A nanobody against a YbgC/FadM family acyl-CoA thioesterase

The starting design is a 116-residue nanobody (VHH) that rests its three CDR loops on a largely helical surface of a bacterial YbgC/FadM family acyl-CoA thioesterase. All structures and binding outcomes described here are computational estimates, and none has been measured.

Target sequence: MINETKVRVTYKDTDQMGVVYYGNYFTWQEIGRTELLRSLGYTYKQMEEEKVLLPVIEATCRYKHPARYDDMVLIKTRIAELSPVRIVFYYEMMNESGDILLAFGSTSHAFVNEAGRPINLKKRNPEVWEIVSQAVGKSE

Starting nanobody sequence: QLQLVESGGGLVQAGGSMRLSCAASGTIIYYITGWHRQAPGKQRELVAKIVGSTTKYDDSVKGRFTISRDNTKNTVYLQMNSLKVEDTAVYYCAAYRLFGPSEAYWGQGTQVTVSS

Predicted structure:
């Protein structure tokens, strides 16, 4: 499954030359994974109610072409890896038409409780586990 | 928009068996799917639901009913054994996202009548 979300670059996203600040791509990654999970019905609000947190363990971004003020950026997000205790998202930031790659990267997360201790998503909510597992894009 | 069409209902004697089928118009892999029933004068109630290897049954049907799903055919099944008169109802197929009955899709229902 690939989630697609569009965002418009605003002045607060850019430097004085109108070029998107490199750190802003991590905000776009957050938007992408949030919208992917929302499309499955597993919103951050639902995760909070179930006391499941997704701290970022590692985040990467490689920059190919700049994004500029007032561009529409297409964020493509997929689940690259999944285990009961860990999830990895992969991101591609594209131009609006989807034919030019601006940047790509990944984030790795643990599933933890409010005390920061590891939890097993499959045991915590089996229905969530089944649907998130199907979204990894390796259907059988 | 996902469309659901039930089949397999009808009249059966108590102690008998029946199998319901629900054909979906599209992929159901991202949905929780199941069966609900509504007897005359009663509220619609969950009978069974399934997603992946995870199932849940109403206590009144445990050991008698089996839900299954074929994701390649986008079809949900309910095998009903040891039927009782109390199982008489309209059976509805449902599909919904996690935590979201607001996006639930329903079939038109199929009548199951269990005679003594």
């Amino acid at each position: 499954m690939i989630n697609e979300t569009k965002v418009r670059v605003t002045y607060k996203d850019t430097d004085q030359m109108g070029v998107v600040y490199y750190g802003n791509y991590f905000t776009w990654q957050e938007i992408g994974r949030t919208e992917l999970l929302r499309s499955l019905g597993y919103t951050y609000k639902q995760m909070e109610e179930e006391k499941v947190l997704l701290p970022v363990i590692e985040a990467t971004c490689r920059y190919k072409h700049p994004a500029r003020y007032d561009d529409m950026v297409l964020i493509k997000t997929r689940i690259a890896e999944l285990s009961p205790v860990r999830i990895v998202f992969y991101y591609e930031m594209m131009n609006e038409s989807g034919d030019i790659l601006l940047a790509f990267g990944s984030t790795s997360h643990a599933f933890v409780n409010e005390a920061g201790r590891p939890i097993n998503l499959k045991k915590r909510n089996p229905e969530v586990w089944e649907i998130v597992s199907q979204a990894v894009g390796k259907s059988e | 928009q996902l469309q659901l069409v039930e089949s397999g209902g009808g009249l059966v004697q108590a102690g008998g068996s029946m199998r319901l089928s629900c054909a979906a118009s599209g992929t159901i892999i991202y949905y929780i799917t199941g069966w609900h029933r509504q007897a005359p004068g009663k509220q619609r109630e969950l009978v069974a639901k399934i997603v992946g290897s995870t199932t849940k049954y109403d206590d009144s049907v445990k050991g008698r009913f089996t839900i299954s799903r074929d994701n390649t055919k986008n079809t949900v099944y309910l095998q009903m054994n040891s039927l009782k008169v109390e199982d008489t109802a309209v059976y509805y197929c449902a599909a919904y996202r996690l935590f979201g009955p607001s996006e639930a899709y329903w079939g038109q229902g199929t009548q199951v009548t269990v005679s003594s």

Residues are numbered sequentially along each chain, not by an antibody scheme. In CDR1, Y30 lies against target M1, L40, Q134 and A135, and I32 against target E127 and I131. CDR2 faces an acidic stretch of helix. Its K49 forms a salt bridge with target E127, V51 sits on target E127, E130 and I131, and S53 and T54 hydrogen-bond to target E130, with T54 also touching target P126. In CDR3, R97 hydrogen-bonds to the backbone of target S39, L98 nestles among target G41, E127, V128 and I131, and F99 meets target Y42, Q46, E50 and V128.

Each variant carries one substitution in the nanobody and is compared with its parent, the best design so far.

Per the model, S53→R probably lowers affinity for the target sharply. Serine hydrogen-bonds to target E130 through both its backbone and its side chain, whereas the arginine variant cannot be placed reliably on the target. Arginine complements glutamate in charge, but it may be too long for a position so close to the helix.

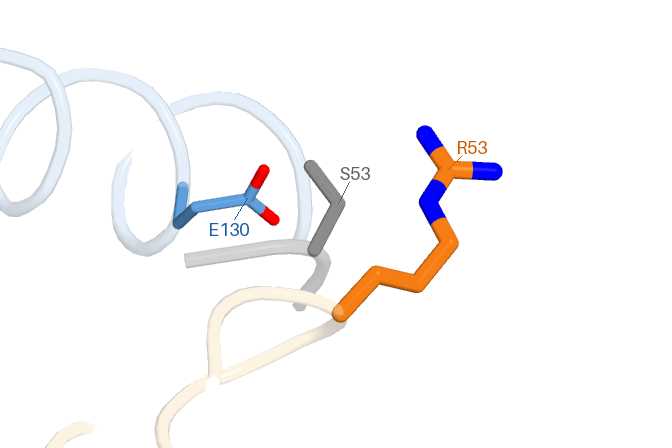
S53→R beside target E130, with the old side chain in gray, the new one in orange and the target in blue. Here and below, any dashes link polar atoms that lie close in one sampled model; only those that persist from model to model count as bonds in the text.

With L98→M in this binder, predicted binding goes down steeply. Leucine spans target G41 and the helical residues E127, V128 and I131, and no dependable arrangement emerges with methionine. Both side chains are hydrophobic, which suggests that leucine's compact, branched shape matters here.

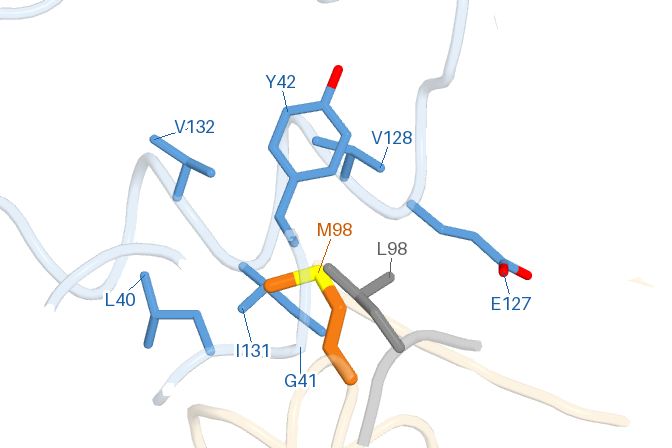
L98→M, laid onto the parent's pose, among target residues including G41, E127, V128 and I131.

The F99→N change is predicted to help binding greatly. The phenyl ring's contacts with target Y42, Q46, E50 and V128 give way to a close fit against target G41, including a hydrogen bond between the two backbones. Nearby, binder R97 gains contact with target L40, and binder L98 forms a main-chain hydrogen bond with the same residue. The smaller side chain probably lets CDR3 settle against the target's backbone. This variant becomes the parent.

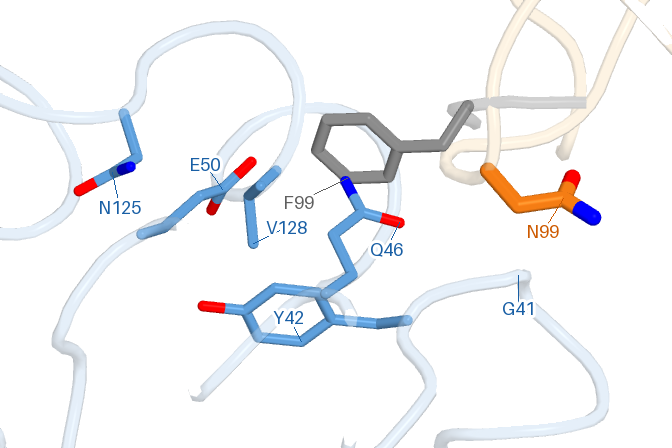
F99→N with target G41, Y42, Q46, E50, N125 and V128.

As a variant of the new parent, Y31→L is expected to be about as effective a binder. Tyrosine and leucine alike only graze target I131, so the side chain seems to contribute little. The contacts of binder R97 and L98 with target L40 disappear without evident cost, suggesting that they are dispensable. The parent keeps Y31.

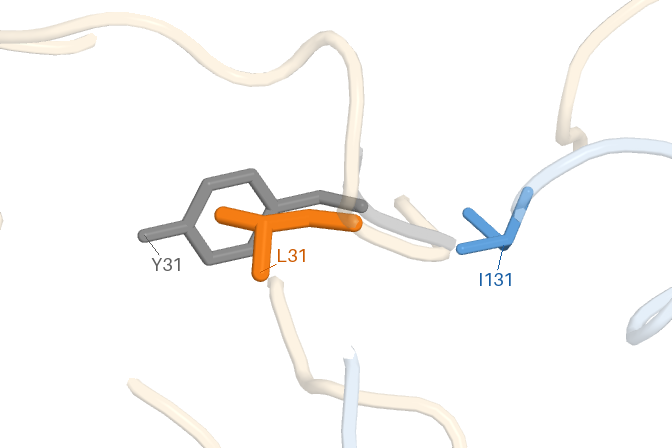
Y31→L beside target I131.

The model indicates that T54→S probably leaves affinity much as it is. In the parent, threonine rests on target P126, while serine only brushes target P126, E127 and E130. The packing supplied by threonine's methyl group appears to be worth little, and the substitution is not carried forward.

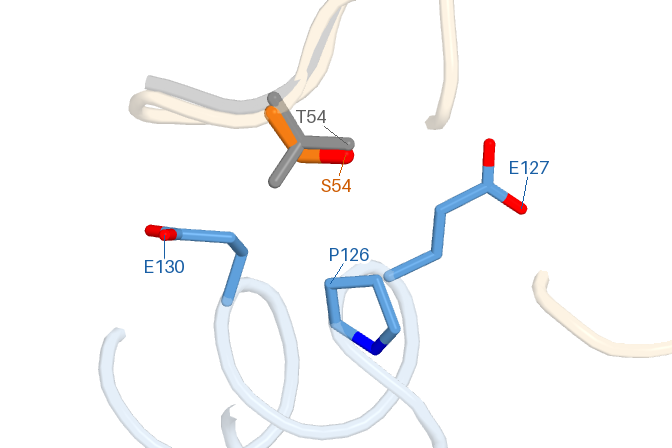
T54→S with target P126, E127 and E130.

If G52→S is made, computed binding falls a long way. Glycine lies just within reach of target E130, and the serine variant has no well-defined bound position. Glycine may be needed to leave room beside the helix, or to permit a CDR2 turn that other residues adopt less easily.

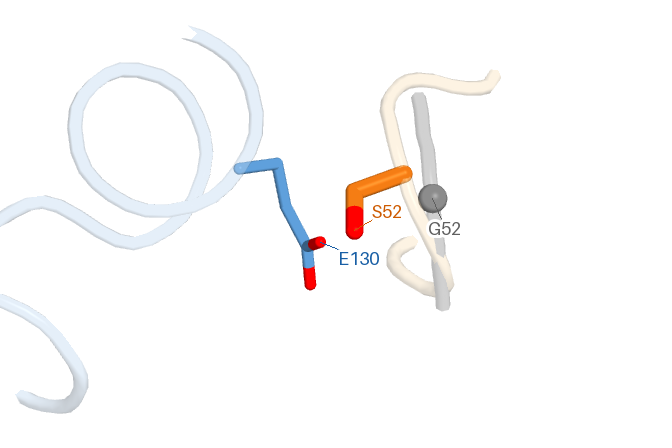
G52→S, superimposed on the parent's pose, near target E130.

The K49→D change severely hurts predicted binding. Lysine pairs with target E127 in a salt bridge, and with aspartate the model finds no convincing complex. The likely cause is that a long, positive side chain gives way to a short, negative one facing an already acidic surface.

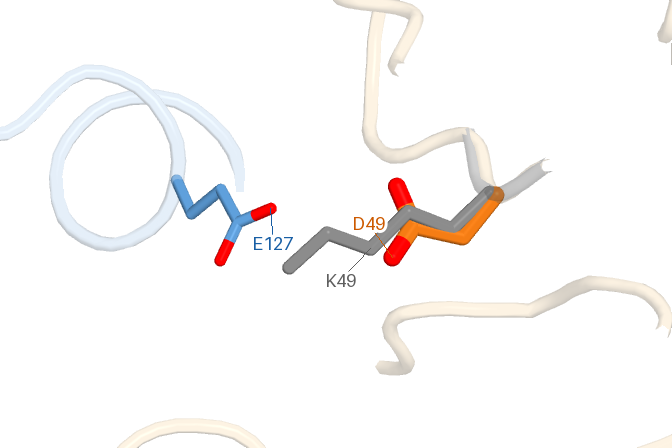
K49→D, laid onto the parent's pose, opposite target E127.

Relative to the parent, G52→A is modelled as a far weaker binder. Alanine presses against target E130, which glycine scarcely reaches, so the contacts alone do not explain the loss. Together with the serine result, it suggests that even a small side chain crowds the interface or strains the loop.

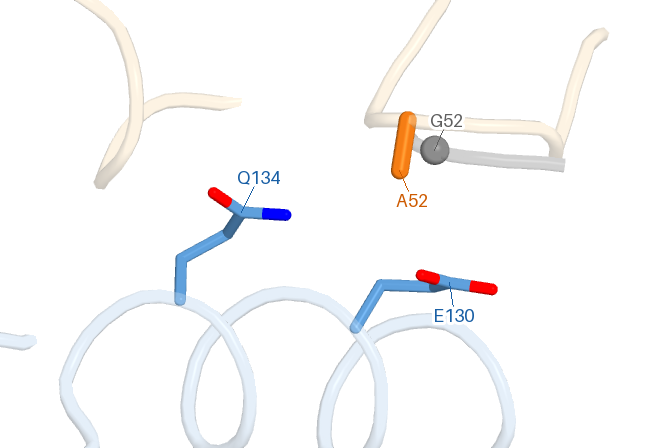
G52→A with target E130 and Q134.

According to the model, S53→Y probably reduces affinity by a wide margin. In place of serine's hydrogen bonding to target E130, there is no trustworthy binding geometry. Tyrosine retains a hydroxyl but holds it at the far end of a ring, and, like arginine, it may simply be too large.

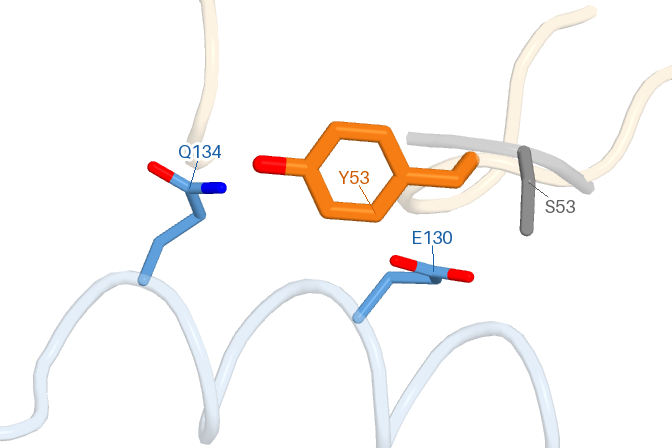
S53→Y, overlaid on the parent's pose, with target E130 and Q134.

When Y30→L is introduced, binding is expected to drop heavily. Tyrosine covers target M1, L40, Q134 and A135, bridging separate parts of the chain, while the placement of the leucine variant is uncertain. Leucine presumably lacks the reach and flat surface to cover this patch.

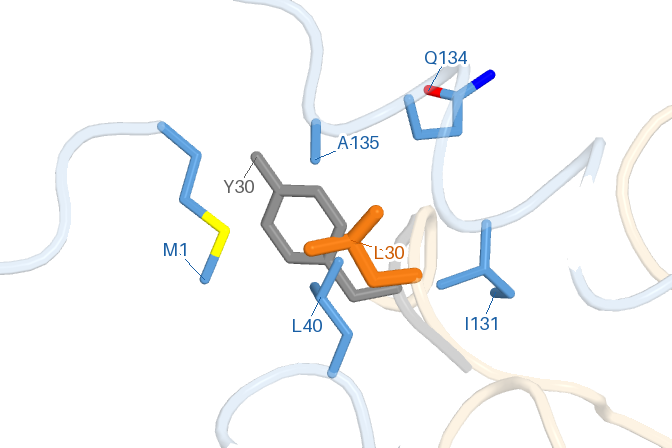
Y30→L, laid onto the parent's pose, with target M1, L40, I131, Q134 and A135.

The G52→K change is computed to hurt binding badly. Glycine's glancing approach to target E130 is replaced by no credible docking at all, although lysine could in principle pair with that glutamate. Serine, alanine and lysine differ widely in chemistry, so their shared outcome points to a need for glycine's small size or backbone freedom.

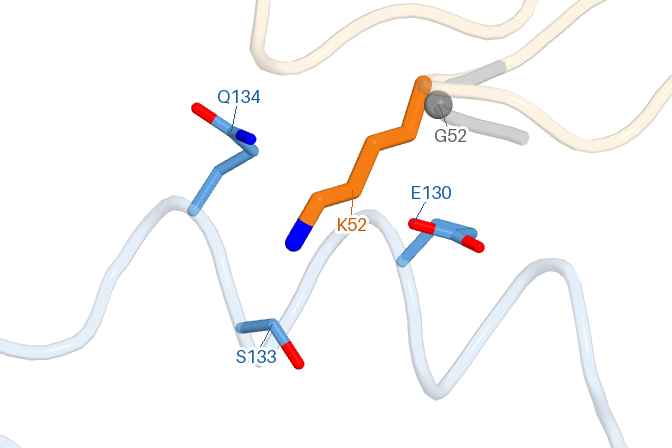
G52→K, superimposed on the parent's pose, with target E130, S133 and Q134.

As a variant of the parent, T54→Y is predicted to be a stronger binder. Tyrosine keeps threonine's contact with target P126 and extends it to target E127. Aromatic rings often pack well against proline, and this one plausibly covers surface that neither threonine nor serine can. The variant becomes the parent, now carrying F99→N/T54→Y.

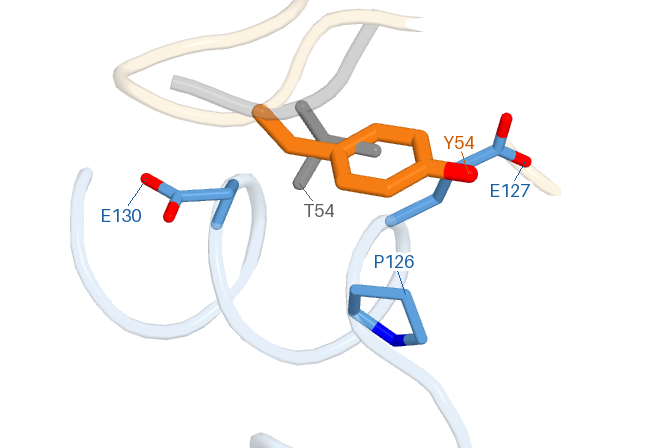
T54→Y with target P126, E127 and E130.

Per the model, V51→I probably lowers affinity. Isoleucine touches target E127, E130 and I131 just as valine does, so no lost contact accounts for the result. Valine may already fill the available space, leaving the extra carbon to disturb the fit.

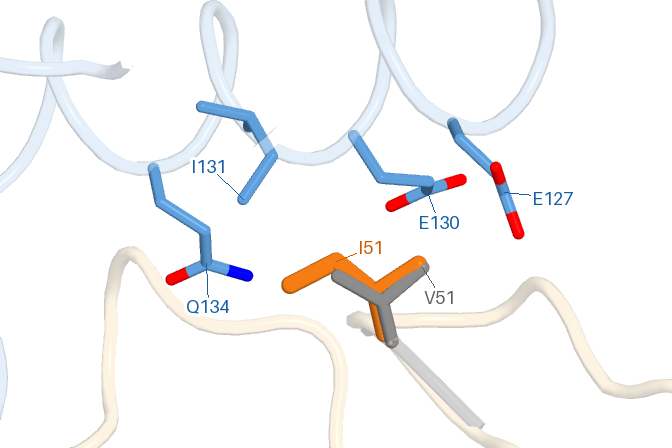
V51→I among target E127, E130, I131 and Q134.

With I29→T, predicted binding stays about where it is. Isoleucine skims target I131 and Q134, and threonine makes firmer contact with Q134. The position appears peripheral enough to accept either a hydrophobic or a small polar residue. The parent keeps I29.

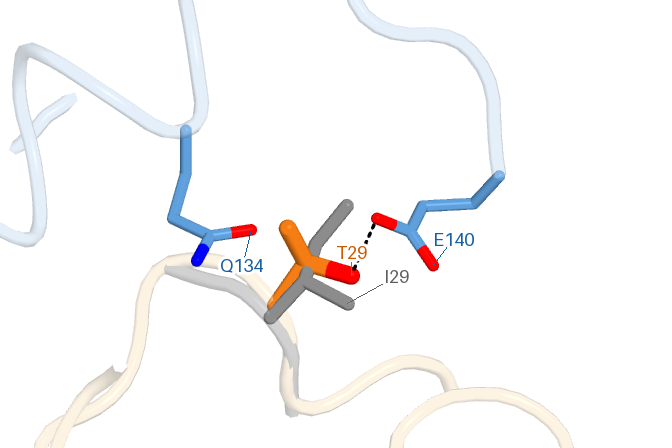
I29→T with target Q134 and E140.

The I32→K change is very damaging to modelled binding. In the parent, isoleucine lies against target E127, but the lysine variant settles into no reliable pose. A neighbouring glutamate does not guarantee a useful salt bridge. Target E127 already pairs with binder K49, and a further charge may be costly to bury.

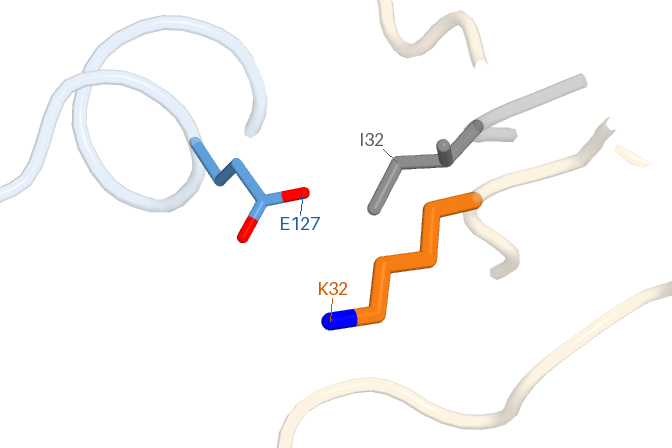
I32→K beside target E127.

Set against the same parent, I32→A is expected to be a much weaker binder. Alanine removes most of the side chain that meets target E127, and the bound arrangement is again unresolved. Since both lysine and alanine fare poorly, the position seems to need hydrophobic bulk.

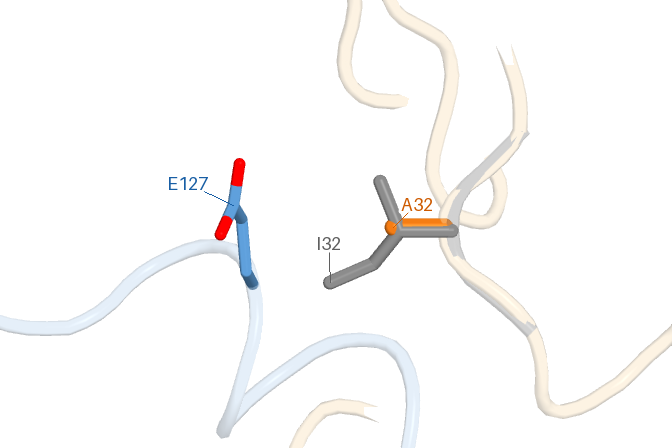
I32→A, laid onto the parent's pose, beside target E127.

The best design overall carries T54→Y/F99→N. Its interface is modelled with confidence, and it is predicted to bind far better than the starting design.

Final nanobody sequence: QLQLVESGGGLVQAGGSMRLSCAASGTIIYYITGWHRQAPGKQRELVAKIVGSYTKYDDSVKGRFTISRDNTKNTVYLQMNSLKVEDTAVYYCAAYRLNGPSEAYWGQGTQVTVSS

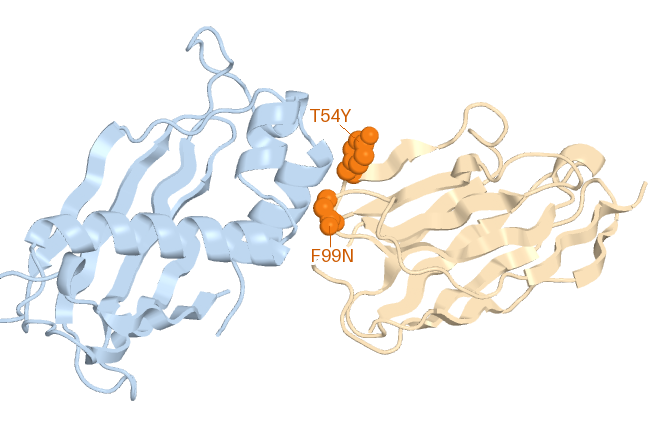
The whole final complex, with the target in pale blue, the binder in pale orange and the side chains from T54→Y/F99→N as orange spheres.

The predictions favor a binder that fits closely along the target's helical surface from P126 to A135 while laying CDR3 against the target backbone from S39 to G41. On the helix, they favor a positive K49 for target E127, a small hydrogen-bonding S53 for target E130, glycine at binder position 52 and an aromatic Y54 over target P126 and E127. Packing is carried by the binder's broad Y30 ring and its branched I32, V51 and L98, the last of which also reaches target Y42 and Q46 in the final complex. In CDR3, R97 hydrogen-bonds to the backbone of target S39, though no variant tests its importance, and asparagine is preferred to phenylalanine at position 99, where the main chain pairs with target G41. Binder positions 29 and 31 tolerate the substitutions tried.

The predictions argue against any side chain at binder position 52, added bulk at 51 or 53, a negative charge at 49, lysine or alanine at 32, leucine at 30 and methionine at 98. Although the site is acidic, new positive charges at binder positions 32, 52 and 53 all weaken computed binding, so shape appears to count for more there than complementary charge.